Antibody substitutions against a bacterial DUF1428 protein

The surface covered by this antibody Fv had two characters: a hydrophobic patch rich in aromatic residues and methionines, and a more polar stretch of loops bearing charged side chains. It belonged to a bacterial DUF1428 domain-containing protein. Every structure and outcome here was computed, and none was measured in an assay.

The target sequence was: MSYIDGFVIAVPTANRQKFIEHAKAGDGVFMDLGATRVVECWGDDVKDGKVTDFRRAVQAMDDETVAFSWIEWPDRATRDAAYAIMAEWMNNPEKADPRMNPETNPMPFDGKRLIFGGFAPLVDLGGGVQDKEA

The starting antibody was: VH: EVQLVESGGGLVQPGGSLRLSCAASGFTFSDYYMNWVRQAPGKGLEWVGQIGVEKFGYTTHYAESVKGRFTISRDDSKNSLYLQMNSLKTEDTAVYYCARGQYPGDNALKYWGQGTTVTVSS VL: DIVMTQTPLSLSVTPGQPASISCKSSQSLVKFILLVYFNWVLQKPGQSPQRLIYELRRRDSGVPDRFSGSGSGTDFTLKISRVEAEDVGVYYCMQDYDLPTFGQGTKLEIK

The two are predicted to dock like this:
Amino acid sequence: MSYIDGFVIAVPTANRQKFIEHAKAGDGVFMDLGATRVVECWGDDVKDGKVTDFRRAVQAMDDETVAFSWIEWPDRATRDAAYAIMAEWMNNPEKADPRMNPETNPMPFDGKRLIFGGFAPLVDLGGGVQDKEA
Amino acid sequence: EVQLVESGGGLVQPGGSLRLSCAASGFTFSDYYMNWVRQAPGKGLEWVGQIGVEKFGYTTHYAESVKGRFTISRDDSKNSLYLQMNSLKTEDTAVYYCARGQYPGDNALKYWGQGTTVTVSS
Amino acid sequence: DIVMTQTPLSLSVTPGQPASISCKSSQSLVKFILLVYFNWVLQKPGQSPQRLIYELRRRDSGVPDRFSGSGSGTDFTLKISRVEAEDVGVYYCMQDYDLPTFGQGTKLEIK
Repeated sequence: MSYIDGFVIAVPTANRQKFIEHAKAGDGVFMDLGATRVVECWGDDVKDGKVTDFRRAVQAMDDETVAFSWIEWPDRATRDAAYAIMAEWMNNPEKADPRMNPETNPMPFDGKRLIFGGFAPLVDLGGGVQDKEA
Repeated sequence: EVQLVESGGGLVQPGGSLRLSCAASGFTFSDYYMNWVRQAPGKGLEWVGQIGVEKFGYTTHYAESVKGRFTISRDDSKNSLYLQMNSLKTEDTAVYYCARGQYPGDNALKYWGQGTTVTVSS
Repeated sequence: DIVMTQTPLSLSVTPGQPASISCKSSQSLVKFILLVYFNWVLQKPGQSPQRLIYELRRRDSGVPDRFSGSGSGTDFTLKISRVEAEDVGVYYCMQDYDLPTFGQGTKLEIK
């Protein structure tokens, strides 16, 4: 059963290129640790709401753009194992992949407003392939 | 330059009231959550409370030690933060600082005022 | 509330020697992977507090590189590789995972 990590991020609009460079490096680590896909999306047609919306969710200021991102994992176990490896890097920074070291690859956005969570797919309608093999 | 200047401290009797002010300059005050932190004589730092911004309803939070007695407010047109202190106790004697994080909703307090002294004594 | 516990509460150091201050939190301060909501604050004699280190190991502007932060999700250390006279004061750990709370403080003095 696939598993998804979702992210909503307020990124200074001027830092778009820095965000791309940061994400390419960090997302490579997720792929090396077993993720099947990582997508980073830059806000294009993000709607304003009176009660809530993407910008409100991350307290995005007028000079910031909302990024919407996700990681696809083959299963929860692969995802949890990857995070356990990265947690060990916090205790042993000398072992950390430099792409995940905040001193060598700092976030070009405010990490405190980042929203993150794990999600189990309930509906997954794919590209026409029928699941007839069992 | 970010500047925060507290005022309104003084001597007050137990059970009394006092209102502190913090004048902000050098940044867009209305964008930032603002905090009060206090320090009793010879003691450590104690967070007192926080107020958010208009966009998110000016939400307030308080330490348990002051909840129900202290009220935080702000006036964005005057770049000012306030602390209304009621039912004061001798343990409220402290230097009171206003403080702000680096980012709008940031709780990692980076900028601090010089403080204003409140003495609660009979 | 997240409780922050510092040790030692007082530290006397010969100039030029290293110093180390420990802090423990009552819960993990990690929100995402290496994003740690932990800070060190210094209050020099007669001055307001000033932030030294944020996000566990990032030095604020103007903070000398002899200051370094390290830790796990619950156990944190501030190290000063060579203590200088200007380093005297009280050092507080502080979490910003939730509403801020501080450790008790560690007074650093020069022998």

Antibody residues are marked HC for the heavy chain or LC for the light chain and numbered sequentially along each; unmarked residues are the target's. At the outset, CDR-L1 lay against the hydrophobic patch, including Phe7, Phe30, Met86 and Phe116, while the HC loops met Gln59, Met61, Asp110 and Lys112. Each trial was compared with the template, meaning the best design up to that point.

1. Changing HC Pro104 to Leu, in CDR-H3, strengthened the modelled interaction. Proline had rested on Met61, and leucine kept that contact while also reaching Gln59. A larger side chain, or a backbone freed from the proline ring, probably suited this target loop. The variant became the template.

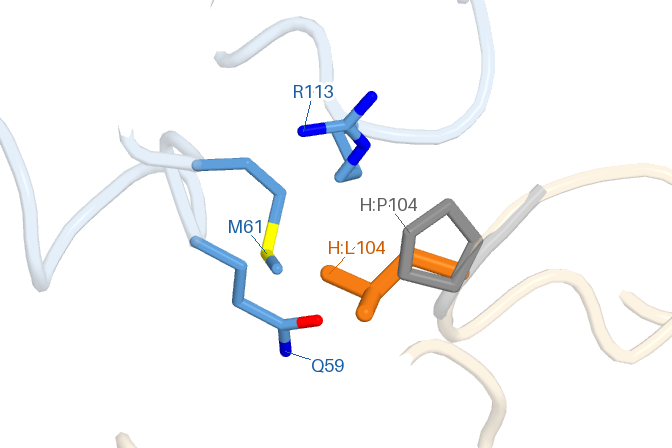
HC Pro104 to Leu is shown beside Gln59, Met61 and Arg113, with the old side chain gray, the new one orange and target residues blue. Here and below, any dashes link polar atoms that lie close in one sampled model; the description keeps to bonds found in a majority of the models.

2. With LC Lys31 to Phe, in CDR-L1, the modelled interaction got weaker. Lysine had only grazed Phe116, whereas phenylalanine settled against Leu114. That added packing did not explain the loss, though the site may have preferred a side chain with a polar tip. The lysine stayed.

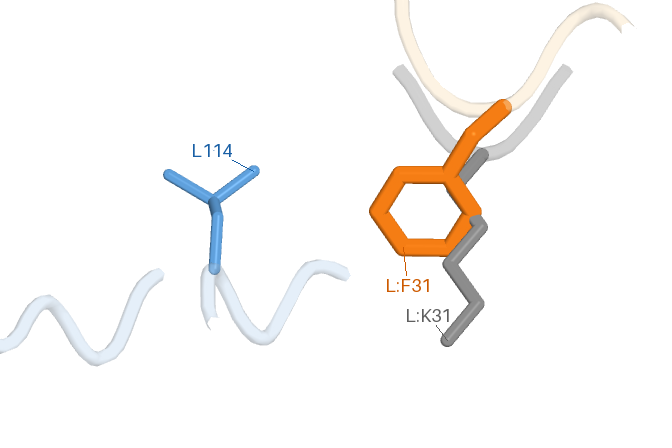
LC Lys31 to Phe is shown with target Leu114.

3. This trial paired HC Lys55 to His, in CDR-H2, with HC Leu104 to Pro, and predicted binding weakened. Lysine had formed a salt bridge with Asp62 and a hydrogen bond to the Ala60 backbone, despite the nearby positive charge of Arg55; histidine found no lasting partner. Proline gave up Gln59, and HC Asp106 lost its salt bridge to Lys112. Either substitution could have been responsible, and neither was kept.

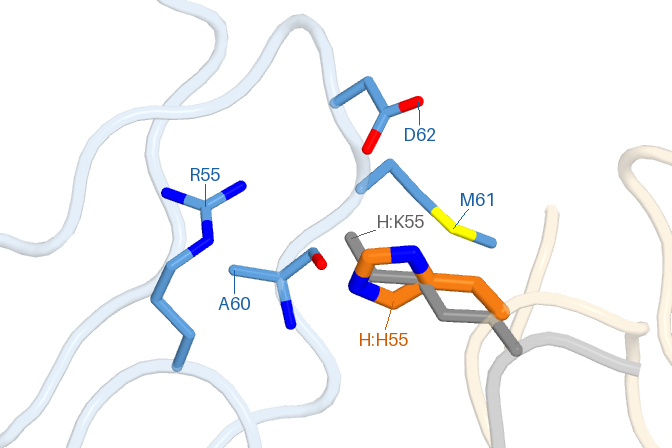
HC Lys55 to His appears near target Arg55, Ala60, Met61 and Asp62.

4. HC Leu104 to Ile left the modelled interaction about the same. Isoleucine held Met61 but did not reach Gln59, suggesting that the Gln59 contact had not been the main source of leucine's advantage over proline. The template retained leucine.

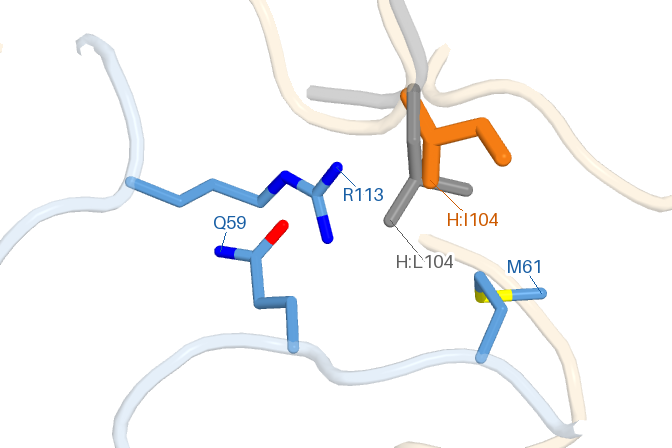
HC Leu104 to Ile is drawn with target Gln59, Met61 and Arg113.

5. Together, LC Ile33 to Val in CDR-L1 and LC Arg57 to Leu in CDR-L2 made little difference to predicted binding. The smaller valine kept Tyr83 and Met86 but lost Phe30. Leucine gave up arginine's hydrogen bond to the Met90 backbone and merely brushed Pro93 and Pro102. New contacts elsewhere, including a backbone hydrogen bond between LC Gly71 and Met90, may have compensated. The pair was not adopted.

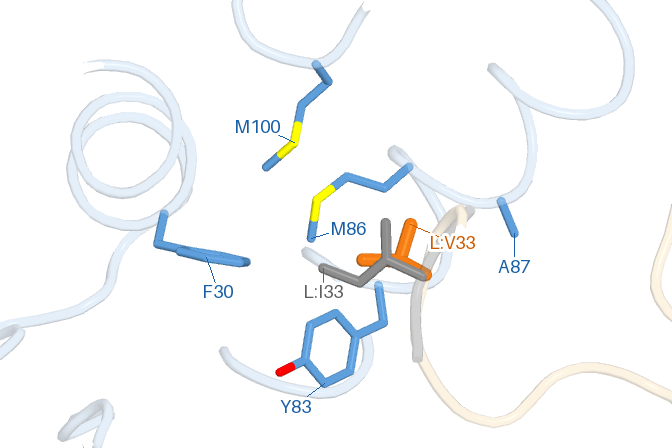
LC Ile33 to Val appears among target Phe30, Tyr83, Met86, Ala87 and Met100.

6. Combining LC Leu34 to Val with LC Arg57 to Tyr produced a weaker modelled interaction. Leucine had lain against Trp89 and Met90, while valine met Met100 instead. Tyrosine preserved the hydrogen bond to the Met90 backbone and added packing against Pro102. Shortening the CDR-L1 side chain was a plausible cause, but it was not tested alone. Both were discarded.

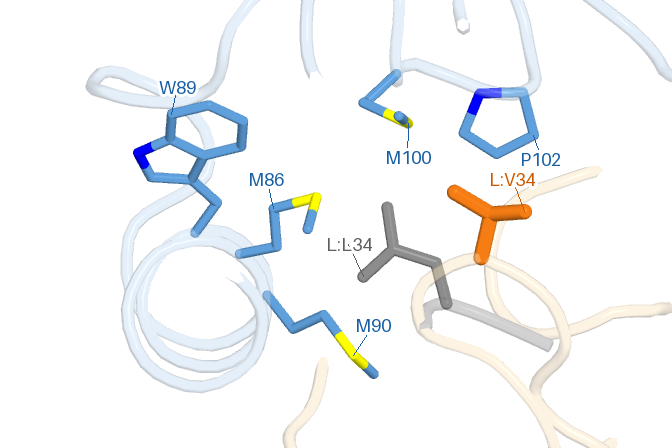
LC Leu34 to Val is shown with target Met86, Trp89, Met90, Met100 and Pro102.

7. After HC Phe56 to Asp, in CDR-H2, predicted binding was weaker. The ring had leaned on Gln59, but aspartate made no sustained contact, and LC Arg57 also lost its hydrogen bond to Met90. A short, charged group apparently could not replace a broad packing surface, so phenylalanine remained.

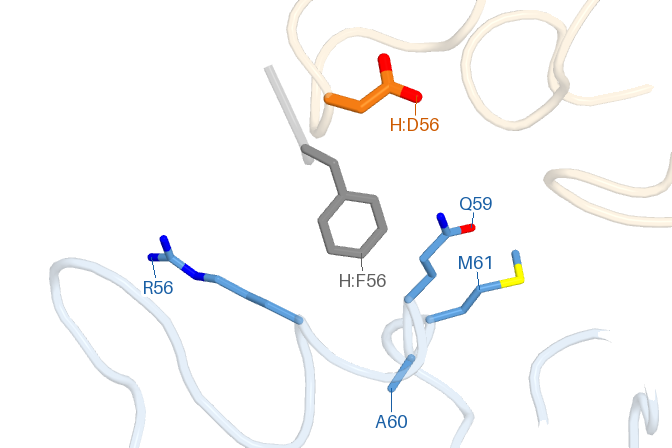
HC Phe56 to Asp is drawn beside target Arg56, Gln59, Ala60 and Met61.

8. LC Arg57 to Leu, now on its own, left the modelled interaction essentially unchanged. The hydrogen bond to the Met90 backbone gave way to a glancing touch, while LC Phe32 gained contact with Tyr83. That bond therefore seemed dispensable. The template stayed as it was.

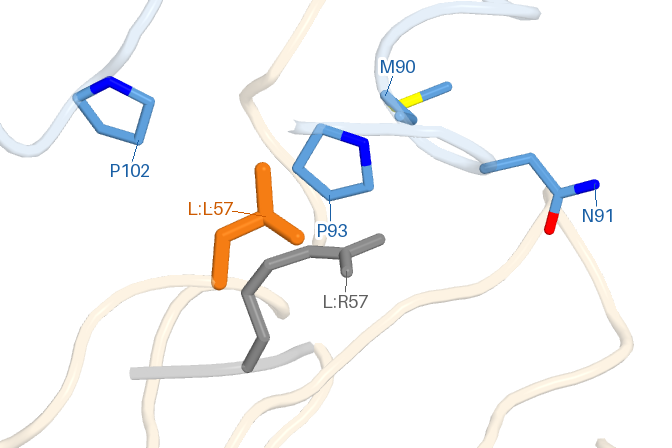
LC Arg57 to Leu appears with target Met90, Asn91, Pro93 and Pro102.

9. With LC Lys31 to Tyr and LC Phe32 to Tyr, predicted binding held roughly level. Where lysine had skimmed Phe116, LC Tyr31 packed against it and hydrogen-bonded to the Leu114 backbone. LC Tyr32 kept Phe7 and Phe116, lost Phe30, and gained Leu114 and a hydrogen bond to Tyr83. The new bonds may only have repaid the cost of taking the hydroxyls out of water. Neither tyrosine was carried forward.

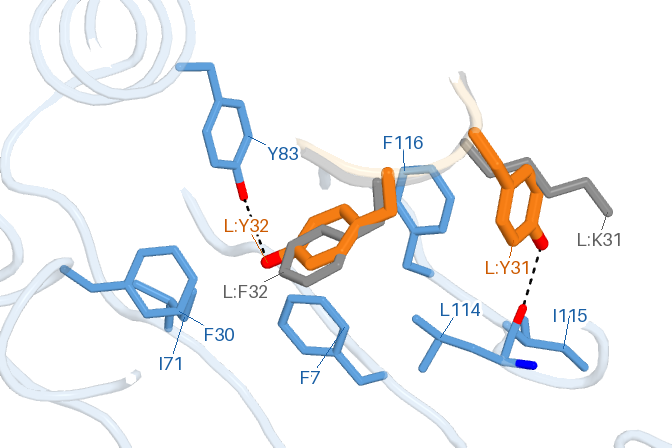
LC Lys31 to Tyr and LC Phe32 to Tyr are shown among target Phe7, Phe30, Tyr83, Leu114 and Phe116.

10. LC Ile33 to Val and LC Tyr37 to Phe, both in CDR-L1, had no clear effect on the modelled interaction. Valine kept Met86 but let go of Phe30 and Tyr83. Phenylalanine still lay against Lys112 but lacked the hydroxyl that had bonded to the Gly111 backbone, and the HC Asp106 salt bridge to Lys112 disappeared. Although LC Lys31 gained Leu114, the contacts did not explain why these losses cost so little. The template was retained.

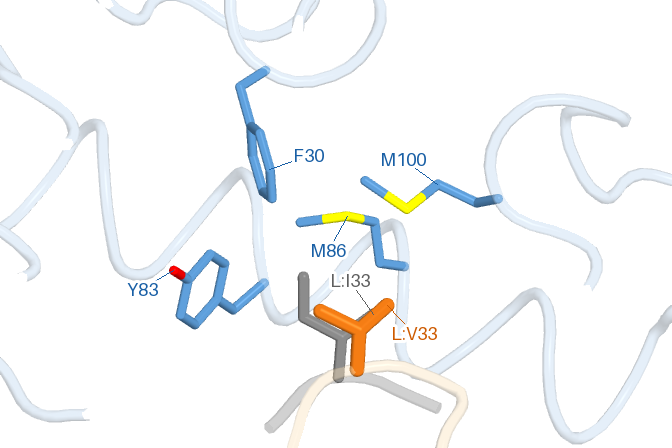
LC Ile33 to Val is drawn with target Phe30, Tyr83, Met86 and Met100.

11. HC Gln102 to Tyr and HC Leu104 to Arg came together in CDR-H3, and the modelled interaction got stronger. Glutamine had lacked a stable partner, whereas tyrosine hydrogen-bonded to Asp110 and Arg113 and rested against Asp110 and Lys112. Arginine kept Met61 and traded Gln59 for salt bridges with Asp63 and Glu64. These gains apparently outweighed its closeness to the positive Arg113 and the loss of hydrogen bonds from HC Tyr33 to Gln59 and HC Lys55 to Ala60. Both substitutions entered the template, their separate shares unresolved.

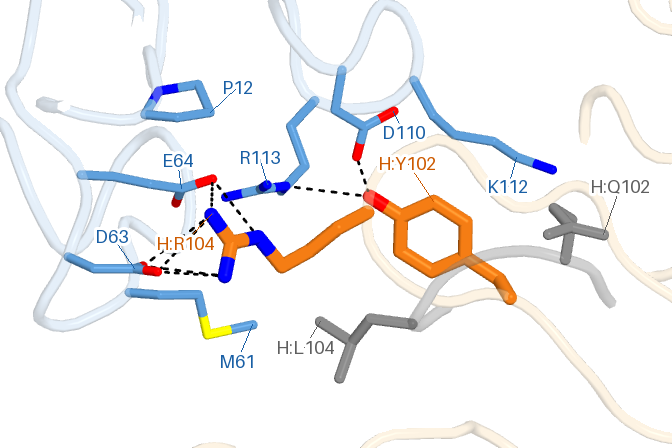
HC Gln102 to Tyr and HC Leu104 to Arg appear with target Met61, Asp63, Glu64, Asp110, Lys112 and Arg113, the old binder overlaid on the new pose.

12. LC Ile33 to Phe weakened predicted binding. The ring retained Phe30, Met86 and Met100 but lost Tyr83, and neighboring LC Phe32 came away from Leu114. Since the valine variant in trial 10 had lost Tyr83 without penalty, excess bulk against these target helices seemed the likelier reason. Isoleucine was kept.

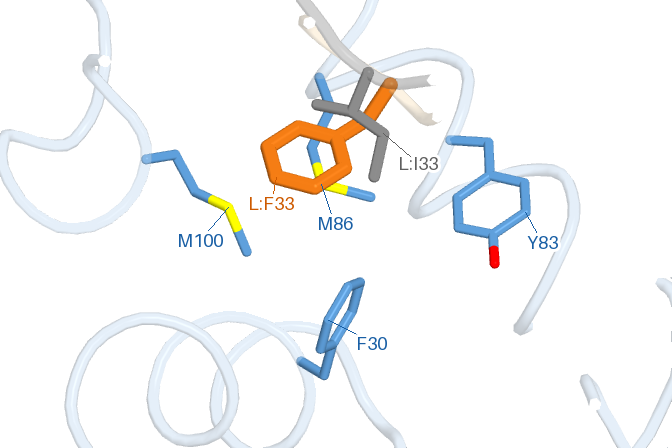
LC Ile33 to Phe is shown among target Phe30, Tyr83, Met86 and Met100.

13. Pairing LC Leu34 to Met with LC Arg57 to Leu made the modelled interaction stronger. Methionine kept Met90 and Met100 while releasing Trp89. LC Leu57 lost the hydrogen bond to Met90 but held Pro93 and added Pro102. Nearby, LC Phe32 gained Tyr83 and LC Ile33 gained Ala87, although HC Lys55 lost its salt bridge to Asp62. Flexible methionine may have helped CDR-L1 settle, but the leucine had been tested alone only on an earlier template, so the credit belonged to the pair. Both were carried forward.

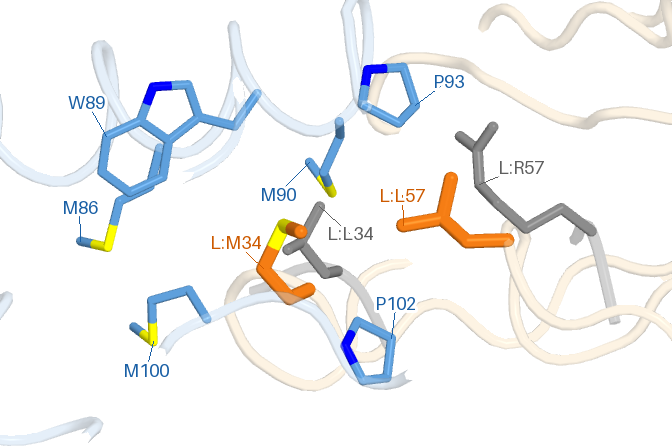
LC Leu34 to Met and LC Arg57 to Leu are drawn with target Trp89, Met90, Pro93, Met100 and Pro102.

14. With HC Phe56 to Tyr and LC Arg59 to Asn, the modelled interaction became far weaker. Tyrosine stayed on Gln59 and added a hydrogen bond to the Ala60 backbone. In CDR-L2, asparagine lost arginine's faint contact with Glu103. CDR-L1 also gave up some packing against Tyr83, Ala87 and Met100, while other contacts formed. These mixed changes explained neither the size of the drop nor which substitution caused it, and both were set aside.

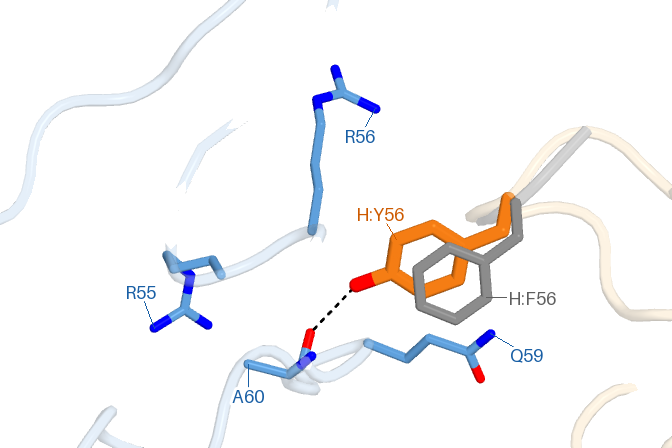
HC Phe56 to Tyr appears beside target Arg55, Arg56, Gln59 and Ala60, the old binder overlaid on the new pose.

15. HC Arg104 to Pro greatly weakened predicted binding. The salt bridges to Asp63 and Glu64 vanished, and proline hardly reached Met61. The antibody shifted on the target, and HC Tyr102 lost its contacts with Asp110 and Lys112. Arginine thus seemed both to grip the acidic residues and to help position CDR-H3. It stayed in the template.

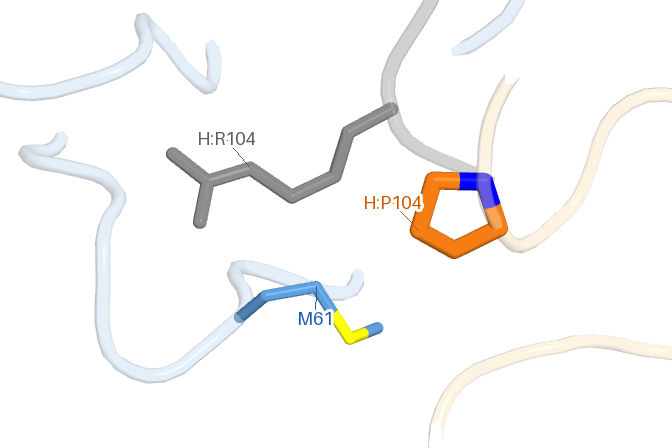
HC Arg104 to Pro is shown with target Met61, the old binder overlaid on the new pose.

The best design overall came from trial 13 and carried HC Gln102 to Tyr, HC Pro104 to Arg, LC Leu34 to Met and LC Arg57 to Leu. Its modelled interaction was far stronger than the starting antibody's, and its interface was predicted with confidence.

Its sequence was: VH: EVQLVESGGGLVQPGGSLRLSCAASGFTFSDYYMNWVRQAPGKGLEWVGQIGVEKFGYTTHYAESVKGRFTISRDDSKNSLYLQMNSLKTEDTAVYYCARGYYRGDNALKYWGQGTTVTVSS VL: DIVMTQTPLSLSVTPGQPASISCKSSQSLVKFIMLVYFNWVLQKPGQSPQRLIYELLRRDSGVPDRFSGSGSGTDFTLKISRVEAEDVGVYYCMQDYDLPTFGQGTKLEIK

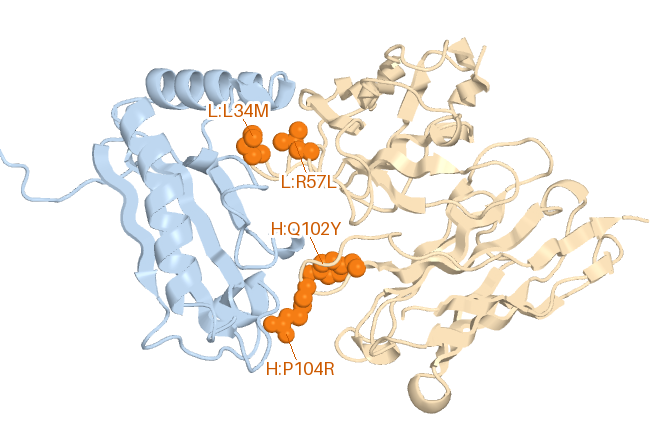
The whole final complex is shown with the target pale blue, the binder pale orange and the side chains that differ from the start as orange spheres.

So what did this target want from a binder? On the polar side, the predictions favored a long, positive side chain at HC 104, reaching past Met61 to Asp63 and Glu64, together with a hydrogen-bonding aromatic at HC 102 for Asp110 and Arg113. HC Phe56 supplied a ring against Gln59, and LC Asp96, never varied, supplied a negative charge for Lys112.

On the hydrophobic side, they favored an aromatic at LC 32, a modest aliphatic at LC 33, and LC Met34 paired with LC Leu57 against the target's methionines and prolines. LC 31 seemed to suit a hydrogen-bond donor, since its lysine ended up bonded to the backbone of Lys112 and Leu114.

The predictions argued against proline at HC 104, aspartate at HC 56, and phenylalanine at LC 31 or LC 33. They also disfavored LC Val34 with LC Tyr57 and, strongly, HC Tyr56 with LC Asn59. An added contact or hydrogen bond was no guarantee of a stronger modelled interaction.